# Fitting a nanobody to a DUF2024 family protein

How does a binder engage a surface where acidic and basic side chains lie beside nonpolar ones and exposed backbone? Any polar group it covers gives up water and needs a new partner. The helix and strands of this site, on a DUF2024 family protein from Pseudomonadaceae, pose that problem for a nanobody. All structures and binding effects here are computed, not measured.

The target, possibly one domain of the protein: MEVKIFDTHVRTRDGRYLHFDVLVTEELGARAGEFARRWLAGRGIDEADISQGHCSYCHSEIATAEVAEAIRLHGHYILPLEGC

The starting nanobody: EVQLVESGGGVVQPGGSLRLSCAASGFTDSNRVMYWYRQAAGIERELIASIYSDDYTDYVDSVKGRFTISRDNSENTMYLQMNSLRAEDTGLYYCARAKSPYAVLWGGPDDDLLYWGQGTLVTVSS

In silico complex, binder last:
Amino acid sequence: MEVKIFDTHVRTRDGRYLHFDVLVTEELGARAGEFARRWLAGRGIDEADISQGHCSYCHSEIATAEVAEAIRLHGHYILPLEGC
Amino acid sequence: EVQLVESGGGVVQPGGSLRLSCAASGFTDSNRVMYWYRQAAGIERELIASIYSDDYTDYVDSVKGRFTISRDNSENTMYLQMNSLRAEDTGLYYCARAKSPYAVLWGGPDDDLLYWGQGTLVTVSS
Repeated sequence: MEVKIFDTHVRTRDGRYLHFDVLVTEELGARAGEFARRWLAGRGIDEADISQGHCSYCHSEIATAEVAEAIRLHGHYILPLEGC
Repeated sequence: EVQLVESGGGVVQPGGSLRLSCAASGFTDSNRVMYWYRQAAGIERELIASIYSDDYTDYVDSVKGRFTISRDNSENTMYLQMNSLRAEDTGLYYCARAKSPYAVLWGGPDDDLLYWGQGTLVTVSS
């Protein structure tokens, strides 16, 4: 299973920095930012809390078994990288 | 060629209402996330409202409960309904859309990542 990697960087007004990837198949590439927003909202971070951030396509790779299962169940996978 | 054209700005008394429109044309991608920014004299543009592809909306605290972002998908038009206007709402109002078909932005402006309209002026006179 090939997945698209969406690089997501968020800086909050209180000075936190979060870096995480959103992994989706090509079919759901246009929804990667929506998945990022939902994940941030689940952590209590909404738009009023964000001073600067973006989610954009970086590259593609072959999914691990864990990633492929998450995509089959939920349509996406969140890979926390920093500050998460 | 892509274009964003704002309209509906004007002069209004405090407590009044305005409805802004943003007509989008020339966009061929499926990324329908759009934004409203505003800029008062001498300060940086600030994000005030966002509408996502699933029609989820989000607002900064200063406009929450007074402003409503919406969209007419059949006409490629975004709206900002502005109620209970205050003198501090005076400024240029811009619509914006991501340059990349898959990009989404939060918070402050990014000219490298956003297309902008020309702006429409809202003046709330006391």

Numbering runs sequentially along each chain, following no antibody scheme. At the start, the binder's CDR2 loop faces target Glu34, Arg37 and Glu47, while its CDR3 loop follows the target strand from Ser51 to Cys55. Each variant is made from, and compared with, the incumbent, the best design so far.

## 1. D58G/G107K

Does D58G/G107K strengthen binding to the target? No, predicted binding gets weaker. In the incumbent, binder Asp58 in CDR2 hydrogen-bonds to the backbone of target Glu47 despite their like charges, and Gly107 in CDR3 grazes target Ile50, Ser51 and Gln52. The variant has no reliable pose. Losing that bond or crowding the strand could each be responsible.

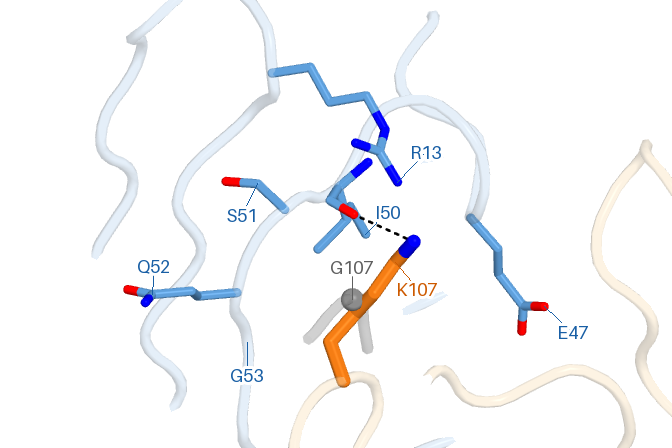
G107K near target Ile50, Ser51 and Gln52, with the old side chain gray, the new one orange and target residues blue. In every panel, a dashed line is a polar contact in that particular model; the description keeps to bonds found in a majority of the models.

## 2. Y52D

If we introduce Y52D, does binding go down? Yes, it is predicted to drop. Binder Tyr52 in CDR2 lies against target Arg37. Aspartate might seem a natural partner for arginine, but the variant cannot be placed with confidence. It plausibly sacrifices the ring's broad contact while adding negative charge near target Glu34 and Glu47.

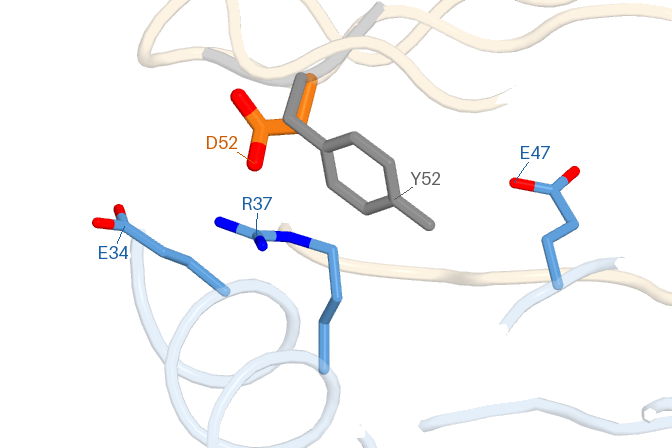
Y52D laid onto the earlier design's pose, with target Glu34, Arg37 and Glu47.

## 3. A103K/W106K

Does binding survive A103K/W106K intact? No, it weakens in the prediction. In CDR3, binder Ala103 only brushes the target, but Trp106 nestles between helix and strands, against target residues including Val10, Arg37, Leu40, Ile50 and Cys55. Lysine probably suits this largely nonpolar pocket poorly, though no dependable pose emerges and neither replacement is tested alone.

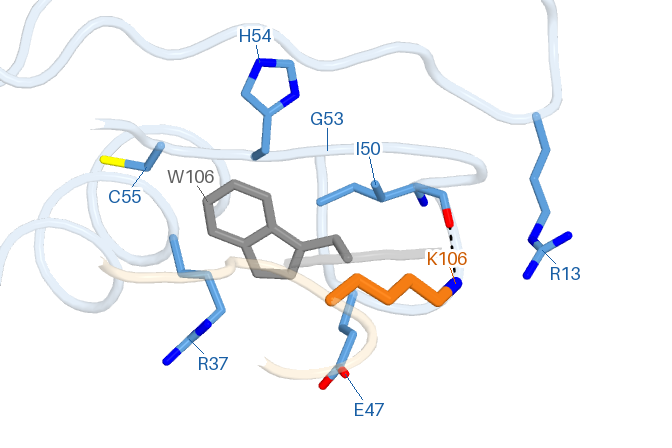
W106K among target Arg37, Ile50, Gly53 and Cys55.

## 4. Y56F/G107Q

Does Y56F/G107Q strengthen binding? No, computed binding gets weaker. Binder Tyr56 in CDR2 rests on target Arg37, and phenylalanine keeps its ring without the hydroxyl. Glutamine adds a side chain where binder Gly107 skims the target strand. The variant's placement is uncertain, and either replacement could carry the cost.

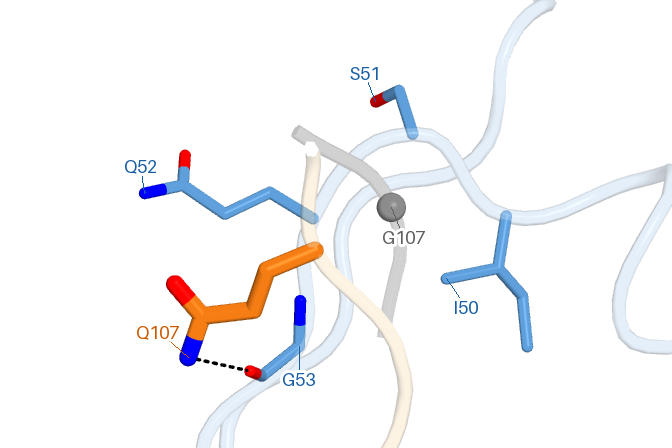
G107Q beside target Ile50, Ser51, Gln52 and Gly53.

## 5. Y102H

If we introduce Y102H, does binding go down? No, predicted binding holds about steady. Histidine at this CDR3 position touches target Phe6, Gly29 and Ala30, just as tyrosine does, so the rings appear roughly interchangeable. The starting design remains the incumbent.

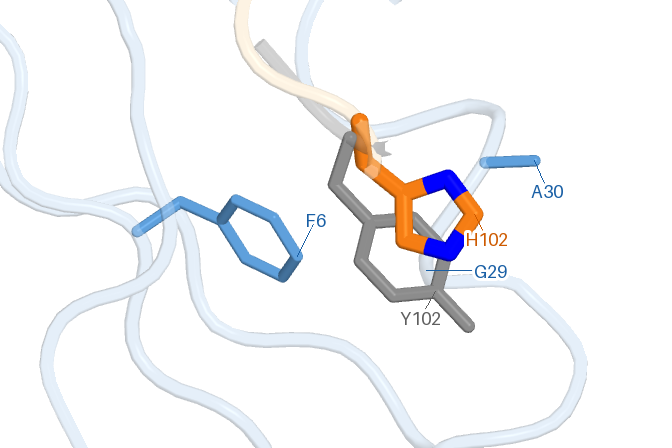
Y102H with target Phe6, Gly29 and Ala30.

## 6. G107M

Does binding survive G107M intact? No, modelled binding weakens. This time binder Gly107 changes alone, and its light contact with target Ile50, Ser51 and Gln52 gives way to an unresolved pose. The loop may need glycine's small size or backbone freedom, which would also fit the lysine and glutamine variants.

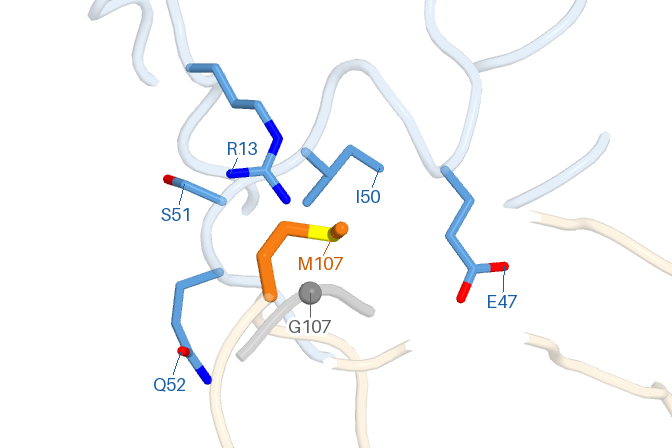
G107M laid onto the earlier design's pose, near target Ile50, Ser51 and Gln52.

## 7. V104A

Does V104A strengthen binding? Yes, it strengthens predicted binding, and this variant becomes the incumbent. In CDR3, alanine gives up valine's packing against target Gly33 but keeps the backbone hydrogen bond to target Cys55.

Elsewhere, binder Tyr52 gains a hydrogen bond to target Glu47 and binder Asp54 a salt bridge to target Arg31, while binder Tyr102 leaves target Phe6, Gly29 and Ala30. A smaller side chain between helix and strand seems to let the interface settle differently.

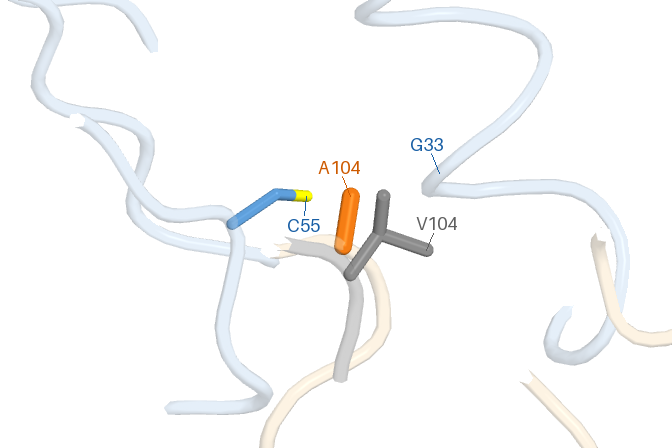
V104A with target Gly33 and Cys55.

## 8. R32Y/A103L

If we introduce R32Y/A103L, does binding go down? Yes, it drops in the model. Binder position 32, in CDR1, makes no lasting target contact with either side chain. In the incumbent, binder Ala103 now sits against target Phe6 and Cys55 and shares a backbone hydrogen bond with the latter. Leucine trades these for contact with target Ser56, and binder Ser50 and Tyr52 lose their hydrogen bonds to target Glu47. Leucine is a suspect, but this pair cannot settle the matter.

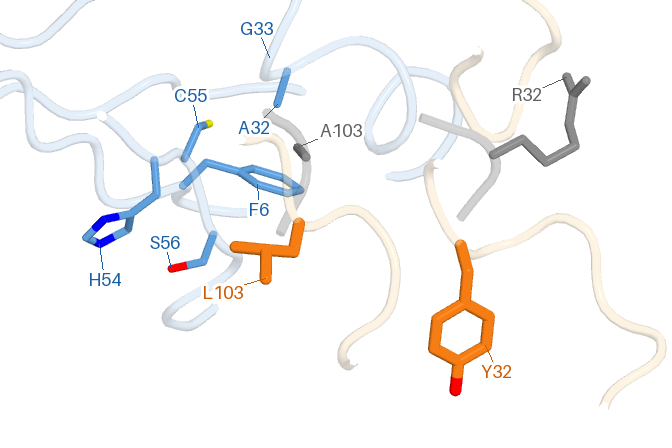
A103L in the R32Y/A103L variant, with target Phe6, Cys55 and Ser56.

## 9. S100N/A103L

Does binding survive S100N/A103L intact? No, it is predicted to weaken. Neither serine nor asparagine at binder position 100, in CDR3, holds a steady target contact. Binder Leu103 again shifts to target Ser56 and lacks the backbone bond to Cys55. Binder Tyr102 returns to target Phe6, Gly29 and Ala30, apparently without making up the loss.

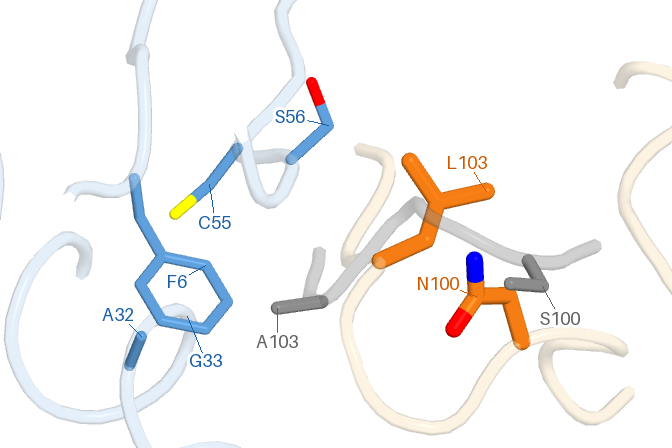
A103L in the S100N/A103L variant, with target Phe6, Gly33, Cys55 and Ser56.

## 10. A103L

Does A103L alone strengthen binding? No, predicted binding gets weaker. Leucine only skims target His54, Cys55 and Ser56, without alanine's packing or backbone bond, and CDR2 loses hydrogen bonds to target Glu47. The larger side chain probably cannot fit beside target Phe6 and displaces the loop. This could also account for the two preceding variants.

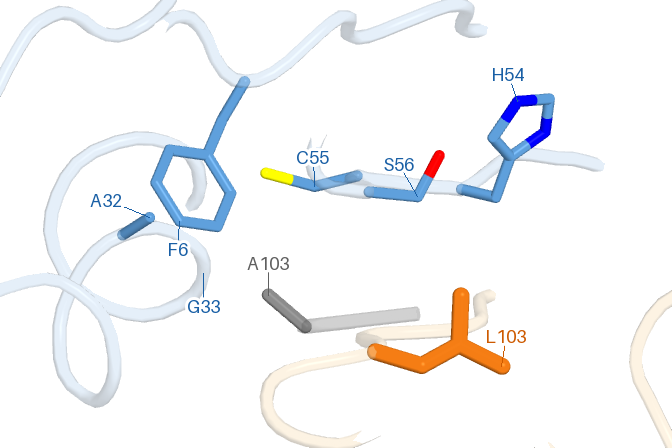
A103L near target Phe6, His54, Cys55 and Ser56.

## 11. Y102G/L105F

If we introduce Y102G/L105F, does binding go down? No, predicted binding goes up, and both replacements join V104A in the incumbent. Binder Tyr102 lies against target His54 and Ser56 before the change, whereas glycine makes backbone hydrogen bonds with target Ala30 and Gly33, suggesting a closer approach to the helix. Binder Phe105 keeps leucine's contact with target His54, now through an aromatic ring.

Binder Asp54 also switches its salt bridge from target Arg31 to Arg38. The gain belongs to the pair, since neither replacement is made separately.

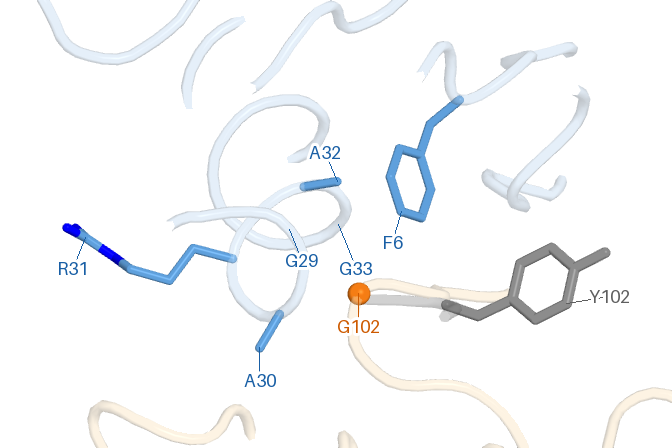
Y102G, with the old binder laid onto the new pose, near target Phe6, Ala30 and Gly33.

## 12. G102H

Does binding survive G102H intact? No, computed binding weakens sharply. Histidine leans on target Phe6, Gly29 and Ala30, but glycine's backbone bonds to the helix vanish, as does the salt bridge from binder Asp54 to target Arg38. Histidine and tyrosine may perform alike in variant 5 because both rings keep the loop's backbone away from the helix.

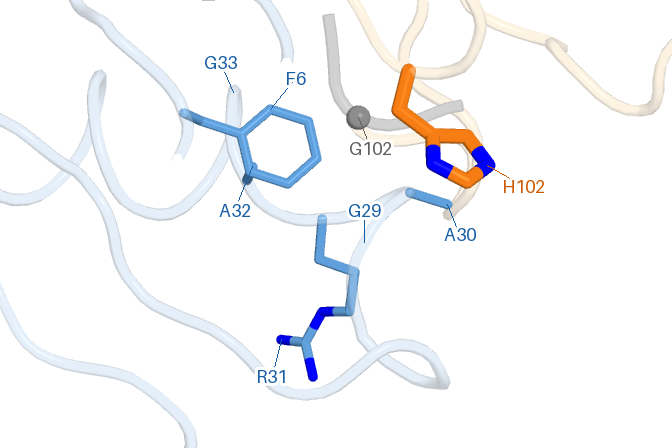
G102H with target Phe6, Gly29, Ala30 and Gly33.

## 13. S53A/G107Y

Does S53A/G107Y strengthen binding? No, predicted binding gets far weaker. Binder Ser53 in CDR2 scarcely reaches target Glu34, and binder Gly107 only brushes target Ser51 and Gln52. The variant yields no trustworthy pose. The result fits a need for glycine at 107, though S53A may contribute.

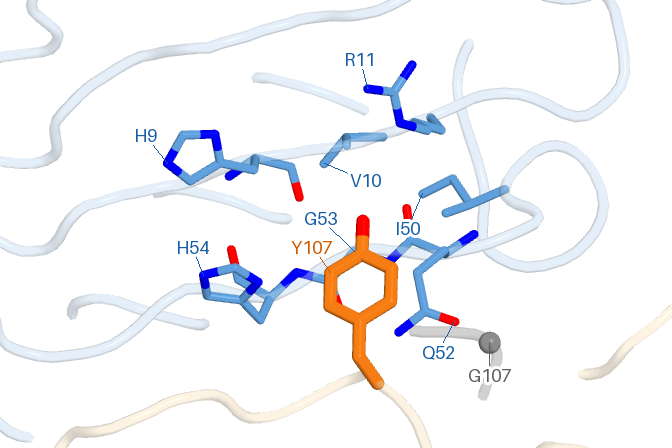
G107Y laid onto the earlier design's pose, near target Val10, Ile50 and Gln52.

## 14. Y56W

If we introduce Y56W, does binding go down? Yes, it drops steeply in the prediction. Tryptophan retains tyrosine's contact with target Arg37 and extends along the helix to Arg38 and Ala41. These contacts do not explain the loss, a reminder that touching more of the target need not help.

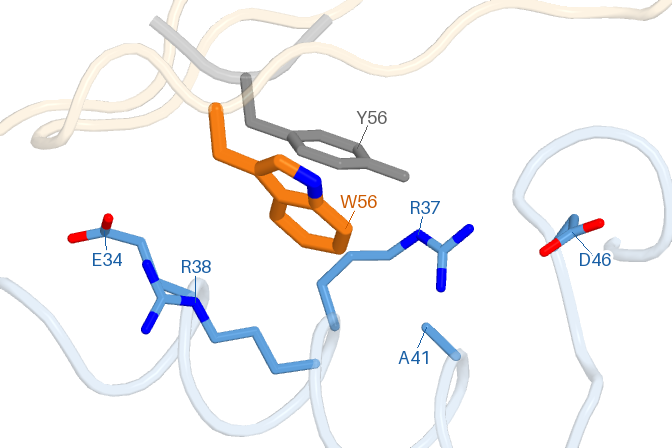
Y56W beside target Arg37, Arg38 and Ala41.

## 15. A104L

Does binding survive A104L intact? No, modelled binding weakens greatly. Like alanine in the current incumbent, leucine touches target Gly33 and bonds to the backbone of Cys55. Binder Tyr52 regains its hydrogen bond to target Glu47, but binder Trp106 loses contact with target Cys55. Since alanine also outperforms valine, bulk here probably disturbs how CDR3 seats.

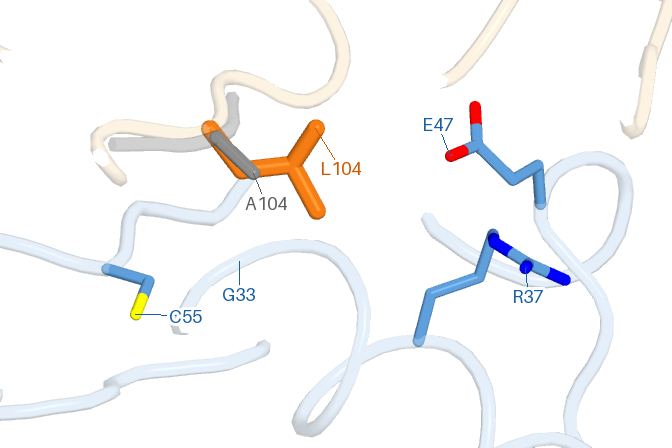
A104L with target Gly33, Arg37 and Cys55.

## 16. N31M

Does N31M strengthen binding? No, binding is predicted to get weaker. Binder Asn31 in CDR1 just grazes target Ala30, and methionine makes fuller contact with it. That change offers no clear reason for the decline.

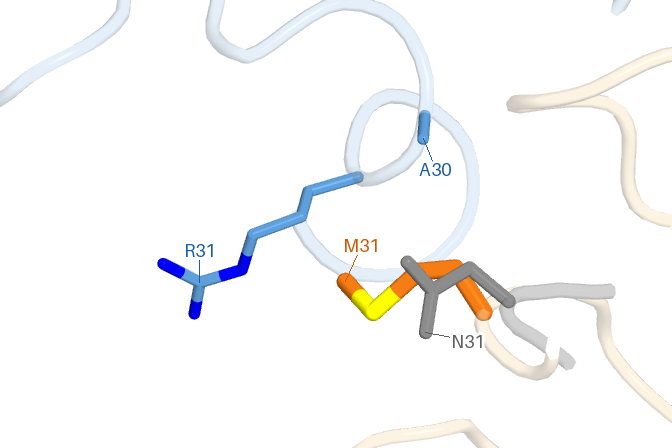
N31M near target Ala30 and Arg31.

## What the predictions favor

The best design overall is variant 11, which carries Y102G/V104A/L105F. It is predicted to bind far better than the start, and its interface is modelled with moderate confidence.

Its sequence: EVQLVESGGGVVQPGGSLRLSCAASGFTDSNRVMYWYRQAAGIERELIASIYSDDYTDYVDSVKGRFTISRDNSENTMYLQMNSLRAEDTGLYYCARAKSPGAAFWGGPDDDLLYWGQGTLVTVSS

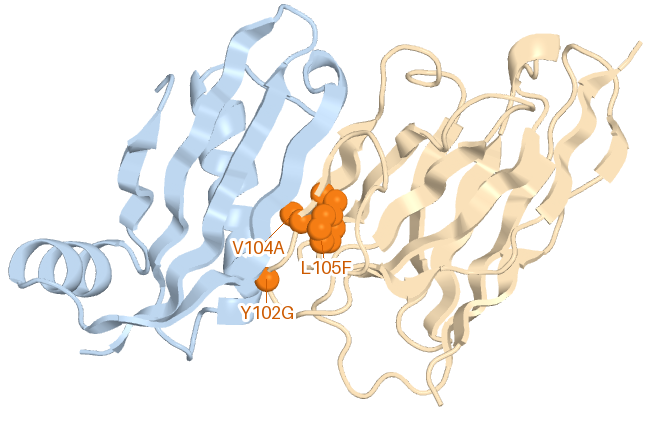
The whole final complex, with the target pale blue, the binder pale orange and the side chains that differ from the start as orange spheres.

The predictions favor a CDR3 that brings its backbone close to the target around a large nonpolar anchor. Binder Trp106 fills the pocket between helix and strands, and Phe105 rests on target His54, although its advantage over leucine is not established. The neighboring positions do best small: glycine at 102 to bond with the helix, alanine at 103 and 104 beside target Cys55, and glycine at 107 along the strand.

In CDR2, they favor keeping binder Tyr52 and Tyr56 against target Arg37. Around these rings, binder Ser50 and Asp58 hydrogen-bond to target Glu47, and binder Asp54 pairs with target Arg38, though none of these polar residues is tested alone.

They argue against a ring at binder position 102, added bulk at 103, 104 or 107, aspartate at 52, tryptophan at 56, methionine at 31 and, less certainly, lysine at 106. On this target, the predictions reward close backbone pairing over larger side chains.